Side-chain swaps in a minibinder against ribosomal protein uL22c

The starting design was a helical minibinder of 72 residues, modelled against the large ribosomal subunit protein uL22c from Welwitschia mirabilis.

The target sequence: MKTSTNKPNEEVRAFAKNIRMSAHKVRRVMDQIRGRPYAQAYILLKFLPYKACYPIFQLLNSAAANAKNNMSFKKELFVSRAEVNEATSSKRFHFRAKGRSFCIRKQTCHITIVLKQLPEQ

The starting binder: SARMAREMRARARRLVERVQAGEEEVSLSTAKPLTRSTILDLLADDEDDDAEEKERRRLFLMAFEELVAEAQ

Predicted complex (target, then binder):
Amino acid sequence: MKTSTNKPNEEVRAFAKNIRMSAHKVRRVMDQIRGRPYAQAYILLKFLPYKACYPIFQLLNSAAANAKNNMSFKKELFVSRAEVNEATSSKRFHFRAKGRSFCIRKQTCHITIVLKQLPEQ
Amino acid sequence: SARMAREMRARARRLVERVQAGEEEVSLSTAKPLTRSTILDLLADDEDDDAEEKERRRLFLMAFEELVAEAQ
């Protein structure tokens, strides 16, 4: 009996955790790059006015660099997955005038980007 | 500030240039399009933005719409 092996689909993923902003702000940008070719996602992240673009851009570039260096990717890359997960929010106390304190919630999230080669069909 | 307005206009110009190129290609592709309407819908969302983010988006949107109009 022969054992057959399938070559797995080549993909590269990158993960960043503890991004100091709300999942919503990050997700609205992530939703726009999901399914786009790498070149389009690069342009969006570089020029949109949102602060969320910076951590996503850094992660995207890291994933692309890994794909270039560690795998033989001969076709255009596209963003196959772009996910945002909420993380535990942190609370910080800040003192303002007259000794009264108040609580500031620091929302955080984790982001995941997966790149694949564009399919042949 | 004038610096922020200048920066947002520069970013908007770059994006308009790429959107115009992408719209010409979209008619020939099945990929998810990068269009003016996609950008405008994204910029309409102001939920949970602080004052600085709202000002950045406002300046970017104003420049984007102006530059799109000039390109037509």

Three binder helices faced the target. From the first, M8 reached target P49, while R11, R14 and L15 gathered around target F47, and R18 met target I43. From the second, L34 lay against target Q40 and L44, L42 against target Q32, and L43 against target P49. The third brought F60 to that same proline. Nearby, the binder's acidic D49, E52 and E53 paired with the target's R28, K51 and K25, respectively.

Structures and outcomes alike were computed rather than measured, with each effect judged by comparing how a model rated the predicted interfaces. Each candidate carried one or more swaps in the binder and was compared with the reference, meaning the best design up to that point.

1. L42E/L43M/R57F was predicted to weaken binding. In the reference, the two second-helix leucines rested on target Q32 and P49, and R57 in the third helix lay against target Y50, near the like-charged target R28. The candidate could not be placed reliably. Putting a charge in place of L42 may have cost useful packing, but the three swaps could not be separated.

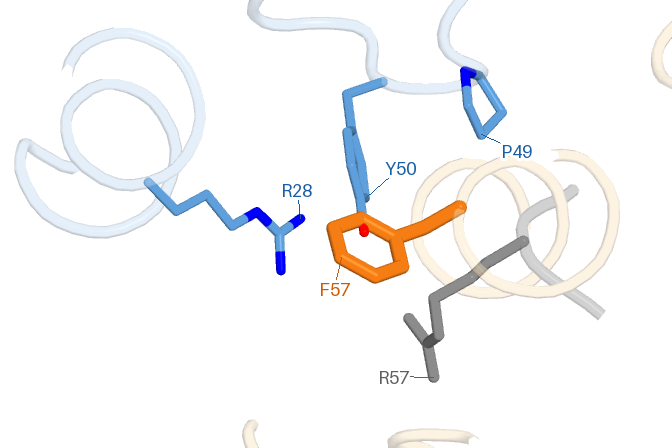
R57F near target R28, P49 and Y50, with the old side chain in gray, the new one in orange and target residues in blue. Only one of the repeated predictions is pictured each time, with dashes for its possible hydrogen bonds; the text goes by what most predictions agree on, which may be fewer bonds.

2. With K32H/L34H/E52D, the binder was far less likely to bind, by the model. Binder K32 had sat beside target R36, another positive residue, L34 had covered target Q40 and L44, and E52 had formed a salt bridge with target K51. No dependable arrangement emerged. Any relief from charge repulsion was perhaps outweighed by a polar ring replacing leucine, or by the shorter reach of aspartate.

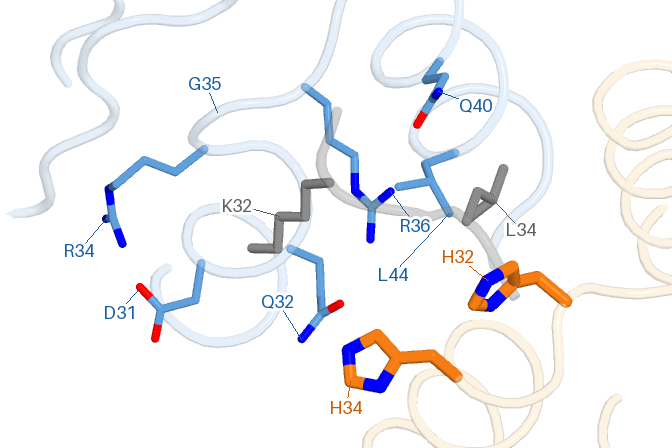
K32H and L34H, with target Q32, R36, Q40 and L44 among the residues drawn.

3. L43A alone was predicted to weaken binding greatly. This second-helix leucine had pressed against target P49, and with only a methyl group left there, the model could not settle on a complex. A proline ring offers a nonpolar surface, and alanine was presumably too short to cover it or to support the neighbouring binder side chains.

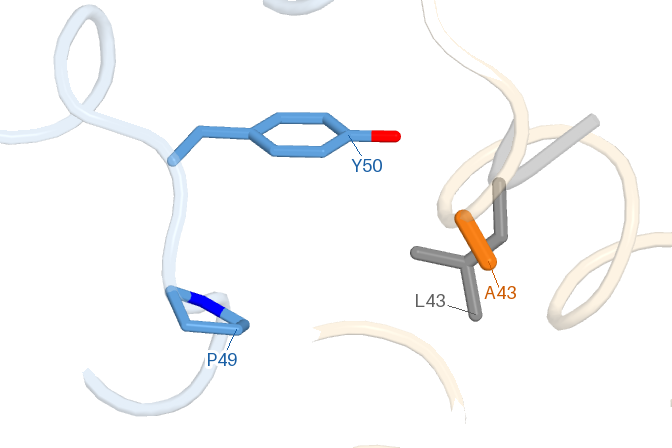
L43A beside target P49 and Y50.

4. Another single swap, L34N, made the binder much less likely to bind in the model. Leucine had reached from the second helix to target Q40 and L44, whereas the asparagine candidate had no trustworthy placement. The two side chains are similar in size, so the loss suggested that this position depended on hydrophobic character, which an amide could not supply.

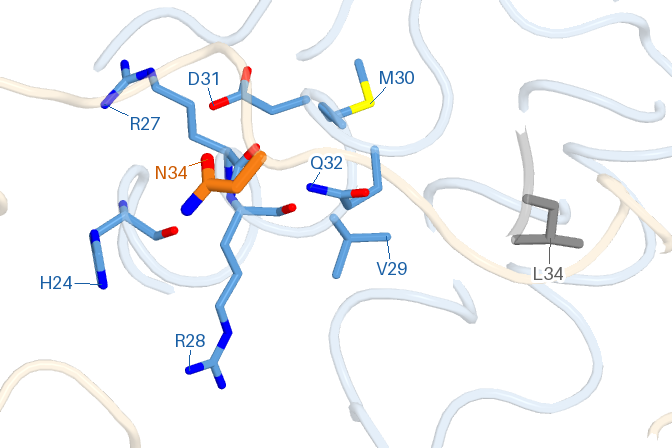
L34N, shown with target residues including H24, R28, D31 and Q32.

5. D45N/D50P/R57N left the binder less likely to bind, by the model. The loop swaps changed little directly: position 45 still had no lasting contact, and position 50 still grazed target K25. N57 only brushed target P49 and Y50, where arginine had leaned on the tyrosine. Binder R11 and T38 gained hydrogen bonds, but R11 lost its packing against target F47, and the salt bridges from binder D49 and E52 disappeared. Those losses may have outweighed the gains.

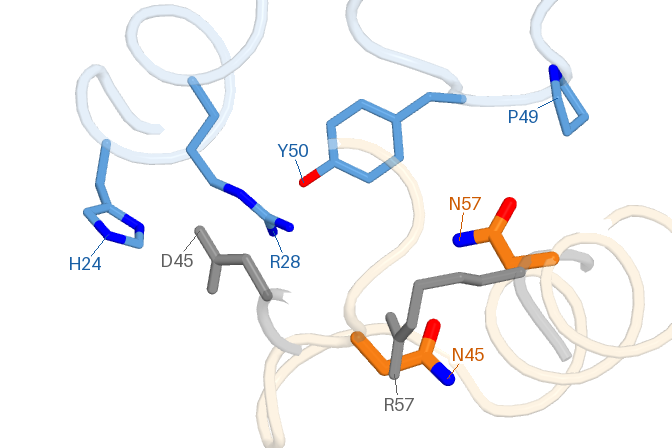
R57N and D45N with target H24, R28, P49 and Y50.

6. Weaker binding was predicted for R11V/L42V/D49W. In the first helix, R11 had lain against target F47 and hydrogen-bonded to the backbone of target L48. Binder L42 had met target Q32, and D49 in the loop had paired with target R28. The candidate's position was uncertain, though valine could not reproduce arginine's side-chain hydrogen bond, nor tryptophan a salt bridge.

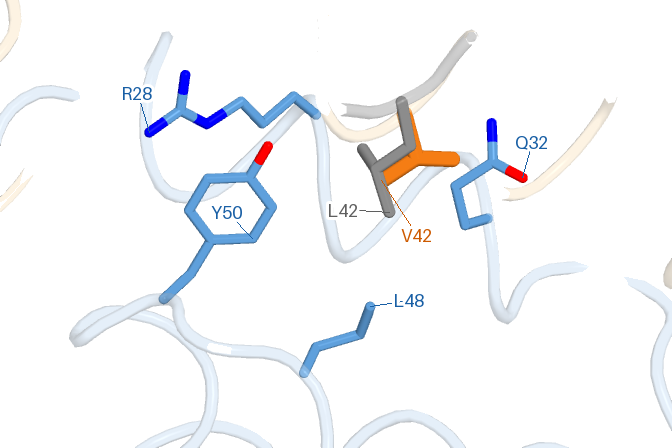
L42V among target R28, Q32, L48 and Y50.

7. F60R was predicted to weaken binding sharply. The third-helix phenylalanine had set its ring against target P49, and its replacement left no convincing complex. The likely reason was that a flexible, charged side chain suited this nonpolar spot poorly, since burying arginine means stripping water from its charge.

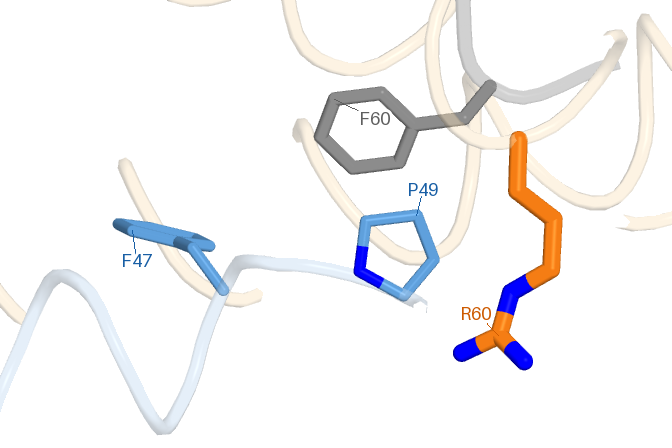
F60R next to target F47 and P49.

8. The candidate L15F/E47N/D48E was far less likely to bind, by the model. Binder L15 had touched target F47 from the first helix. In the binder's loop, E47 had no regular partner and D48 only skimmed target H24 and K25. Crowding by the larger ring at position 15 was one plausible cause, but without a reliable structure or separate swaps, that remained a guess.

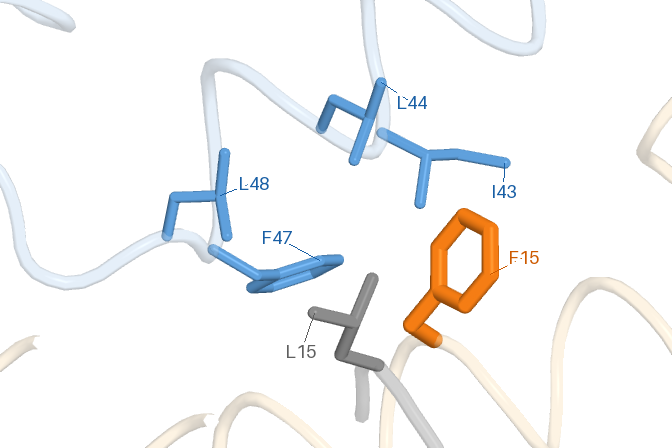
L15F with target I43, L44, F47 and L48.

9. For L43K/E52R/F60Y, the prediction was much weaker binding. Binder L43 and F60 had shared target P49, and the swaps brought a charge and a hydroxyl group to those nonpolar positions. E52R also turned the acidic partner of target K51 into a like charge. The model found no firm placement, and any of these changes could have contributed.

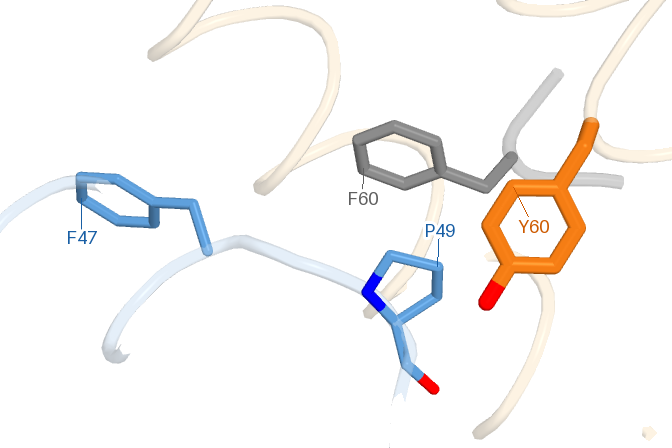
F60Y alongside target F47 and P49.

10. L42F/E53R made binding much less likely, by the model. Binder L42 had contacted target Q32 and, through its backbone, hydrogen-bonded to target Y50. In the third helix, E53 had formed a salt bridge with target K25. The new contacts could not be read with confidence, but reversing a charge beside that lysine, adding bulk at position 42, or both may have spoiled the fit.

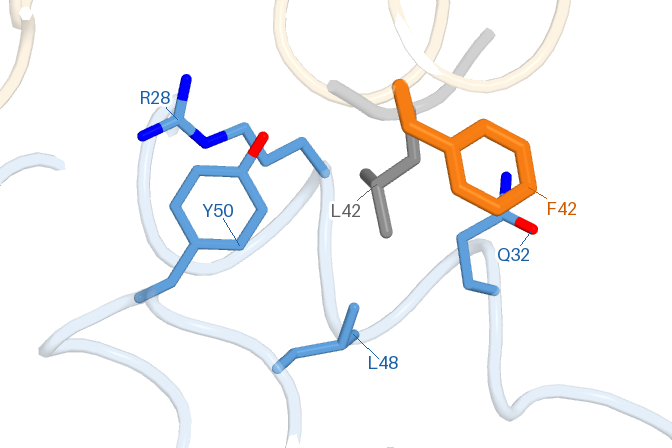
L42F amid target R28, Q32, L48 and Y50.

11. R14M/D49N left predicted binding essentially unchanged. Methionine lay against target F47 as the first-helix arginine had, suggesting that a long carbon chain sufficed there. N49 gave up the salt bridge to target R28 and kept only glancing contacts, while binder R57 no longer sat close to that target arginine. The salt bridge was either dispensable or offset by the other changes. The starting design remained the reference.

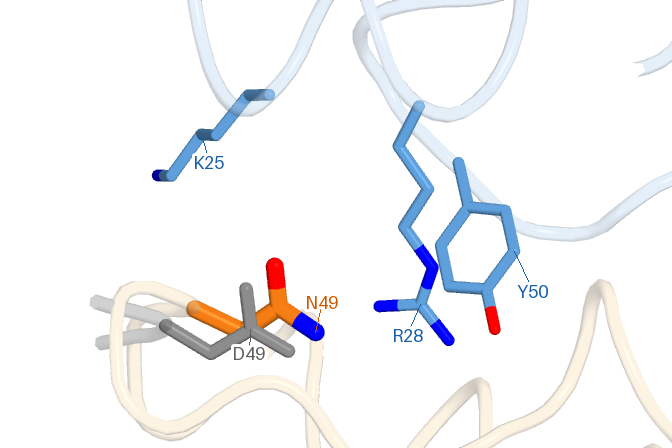
D49N near target K25, R28 and Y50.

12. P33Q was predicted to strengthen binding. The second-helix proline had only grazed target R36 and Q40, and glutamine made no persistent contact, so local contacts did not explain the gain. The binder shifted: its R11 moved its packing from target F47 to P49, its V19 reached F47, and its M8 and R14 lost their contacts with those residues. Binder R18 also came near the like-charged target K46. Removing proline may have let the helix settle differently. This candidate became the reference.

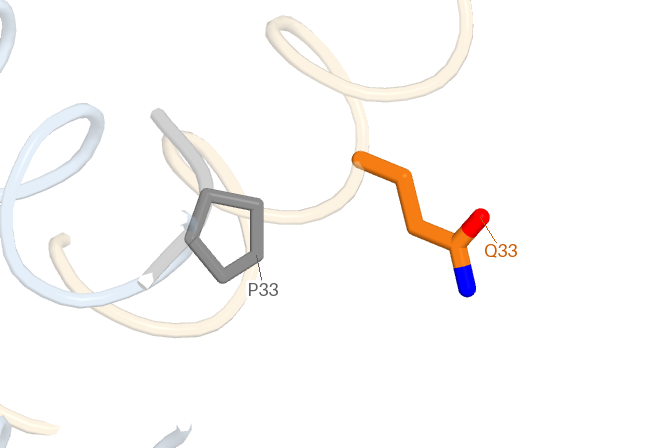
P33Q in the binder, with no target residue close enough to be drawn.

13. Adding R3E/R57L made the binder more likely to bind, by the model. Position 3, in the first helix, had no consistent target contact before or after. Leucine at 57 kept the contacts with target P49 and Y50, added target L48, and removed a positive charge near target R28. The binder shifted again, returning its M8 to target P49 and redirecting its R11 hydrogen bonding to the backbone of target K46 and F47. The chemistry made leucine a plausible contributor, although neither swap was tested alone. Both were carried forward.

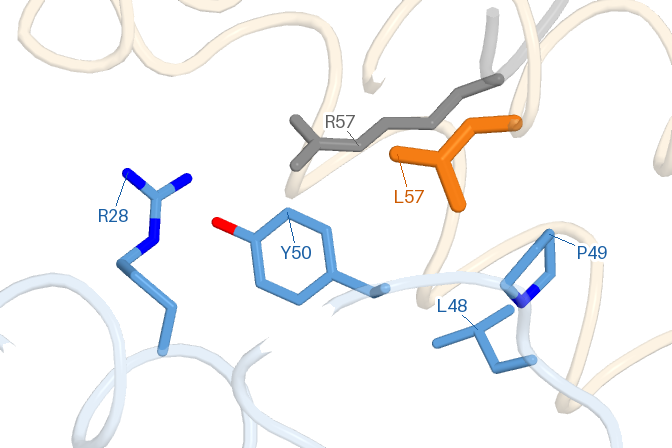
R57L with target R28, L48, P49 and Y50.

14. L57E was predicted to weaken binding relative to that new reference. Glutamate still met target Y50 but lost leucine's contacts with target L48 and P49. New contacts from binder R11, T38 and L42 evidently did not compensate. A negative charge might have seemed attractive with target R28 nearby, yet this single swap suggested that covering the nonpolar loop mattered more. Leucine stayed.

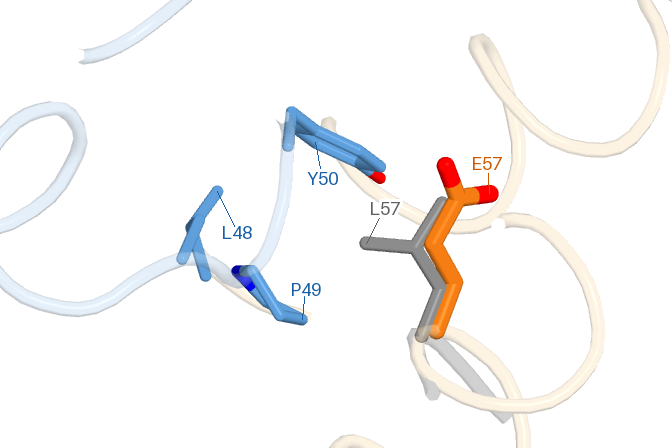
L57E beside target L48, P49 and Y50.

15. With L15A/L42E/F60L, binding became far less likely in the model. In the reference, binder L15 touched target I43 and F47, L42 touched target Y50, and F60 spanned target F47 and P49. The swaps shrank or charged a hydrophobic side chain on each of the three helices, and no credible docking remained. Lost nonpolar packing was the probable cause, with each swap's share unknown.

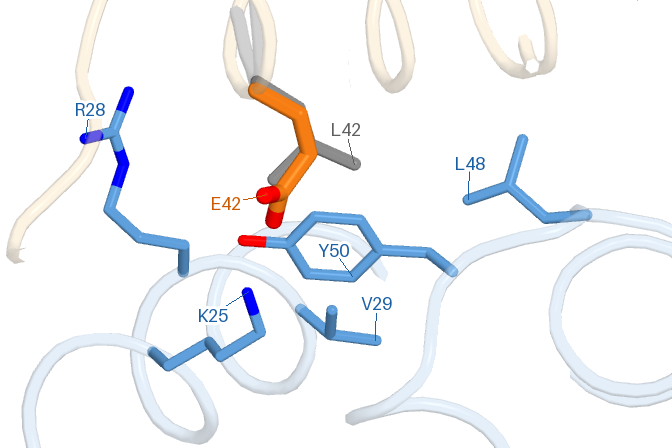
L42E, drawn with target K25, R28, V29, L48 and Y50.

16. D41Q/E53W was predicted to weaken binding by a wide margin. From the second helix, D41 had held target R28 through a salt bridge and a backbone hydrogen bond, whereas glutamine merely brushed target Q32 and R36. Binder E53 had paired with target K25, lain against target Y50 and K51, and hydrogen-bonded to the latter's backbone. Tryptophan kept only the tyrosine contact, and the binder shifted. Together, the swaps suggested that this basic part of the target favored acidic partners.

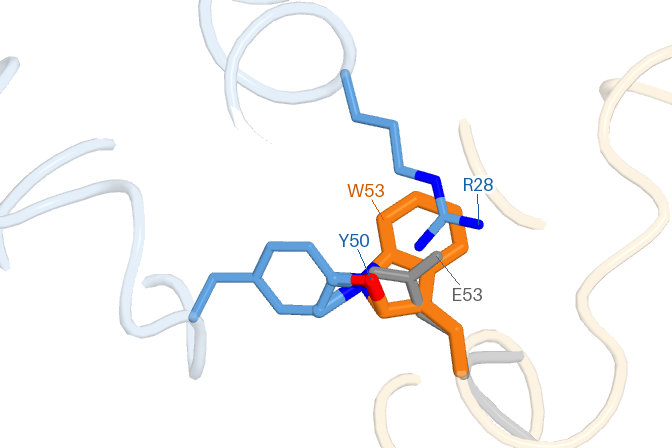
E53W near target R28 and Y50.

17. The model rated L42G/E53Y/F60G much less likely to bind. The glycines removed side chains that had covered target Y50, F47 and P49, while tyrosine removed the charge that had paired with target K25. The candidate had no well-defined position on the target. Glycine also tends to destabilize helices, so the binder's own shape may have suffered along with its contacts.

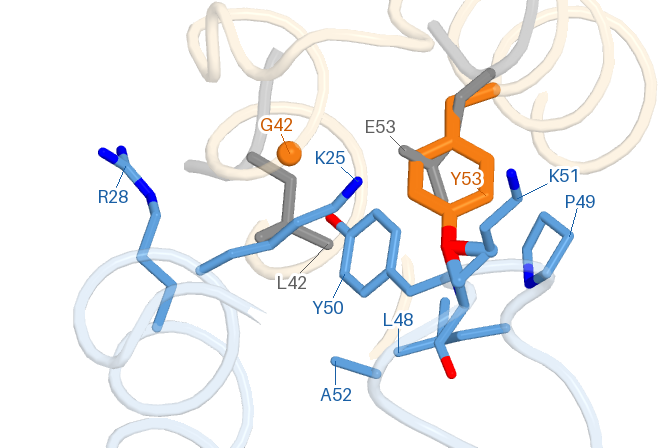
E53Y and L42G, with target residues including K25, R28, P49, Y50 and K51.

18. R18Y/E24V/T35F was predicted to strengthen binding. In the first helix, R18 had touched target F47 while sitting near the positive target K46. Tyrosine removed that like-charge pairing and spread across target Y42, I43, K46 and F47. In the binder's loop, V24 kept glutamate's contact with target I43, now with a nonpolar side chain. In the second helix, T35 had scarcely reached target L44, whereas phenylalanine covered target I43, L44, F47 and L48. Broader hydrophobic packing probably outweighed the contacts lost by binder R11 and E53, though no single swap could be credited. All three were kept.

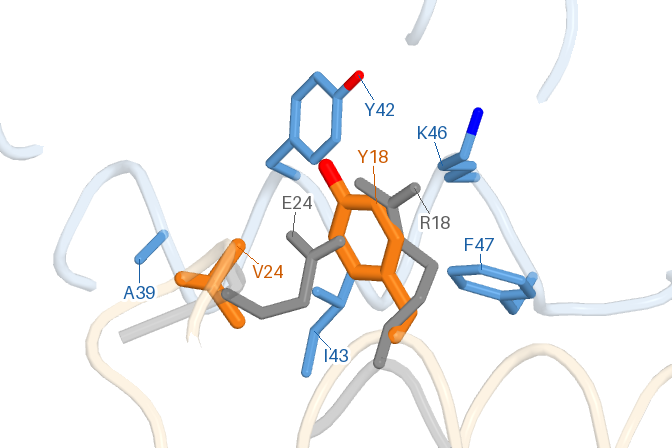
R18Y and E24V with target A39, Y42, I43, K46 and F47.

The best design overall therefore carried R3E/R18Y/E24V/P33Q/T35F/R57L. By the model, it was far more likely to bind than the starting design, and its interface was predicted with confidence.

The final binder: SAEMAREMRARARRLVEYVQAGEVEVSLSTAKQLFRSTILDLLADDEDDDAEEKERLRLFLMAFEELVAEAQ

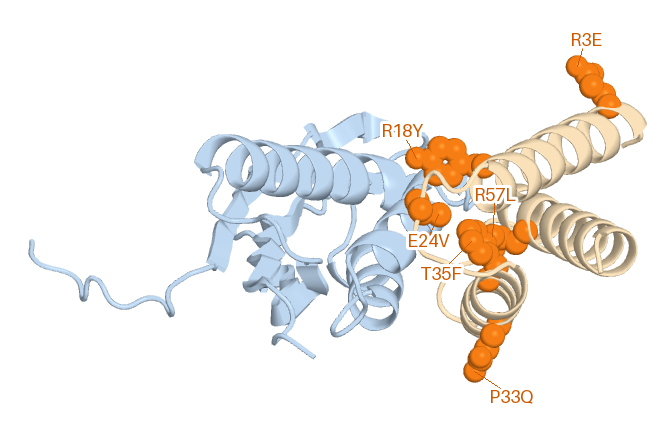
The whole final complex, with the target in pale blue, the binder in pale orange and the side chains that differ from the start as orange spheres.

What the predictions favored, first, was nonpolar cover for the target's I43, L44 and F47 through Y50. The clearest evidence came from single swaps in the binder: leucine was preferred to asparagine at 34, to alanine at 43 and to glutamate at 57, and phenylalanine to arginine at 60. Binder L43 was tested in the starting arrangement and was not among the final contacts. Binder M8, L15, I39 and L42 added to the cover, and the aromatic Y18 and F35 extended it in a favored combination with V24.

The predictions also favored acidic side chains facing the target's basic edge. In the final model, binder D41 and D45 paired with target R28, and binder D48 and E53 with target K25. Elsewhere, binder R11 supplied hydrogen bonds to the backbone of target F47 and L48, and glutamine was preferred to proline at binder position 33, possibly for reasons of helix shape.

The changes to avoid, on these predictions, were those that cut back the central hydrophobic side chains or made them polar or charged, especially at binder positions 34, 43, 57 and 60. Every candidate that replaced binder L42 or E53 also fared worse, although always with other swaps present, so the cautious choice was to keep a leucine at 42 and an acid at 53.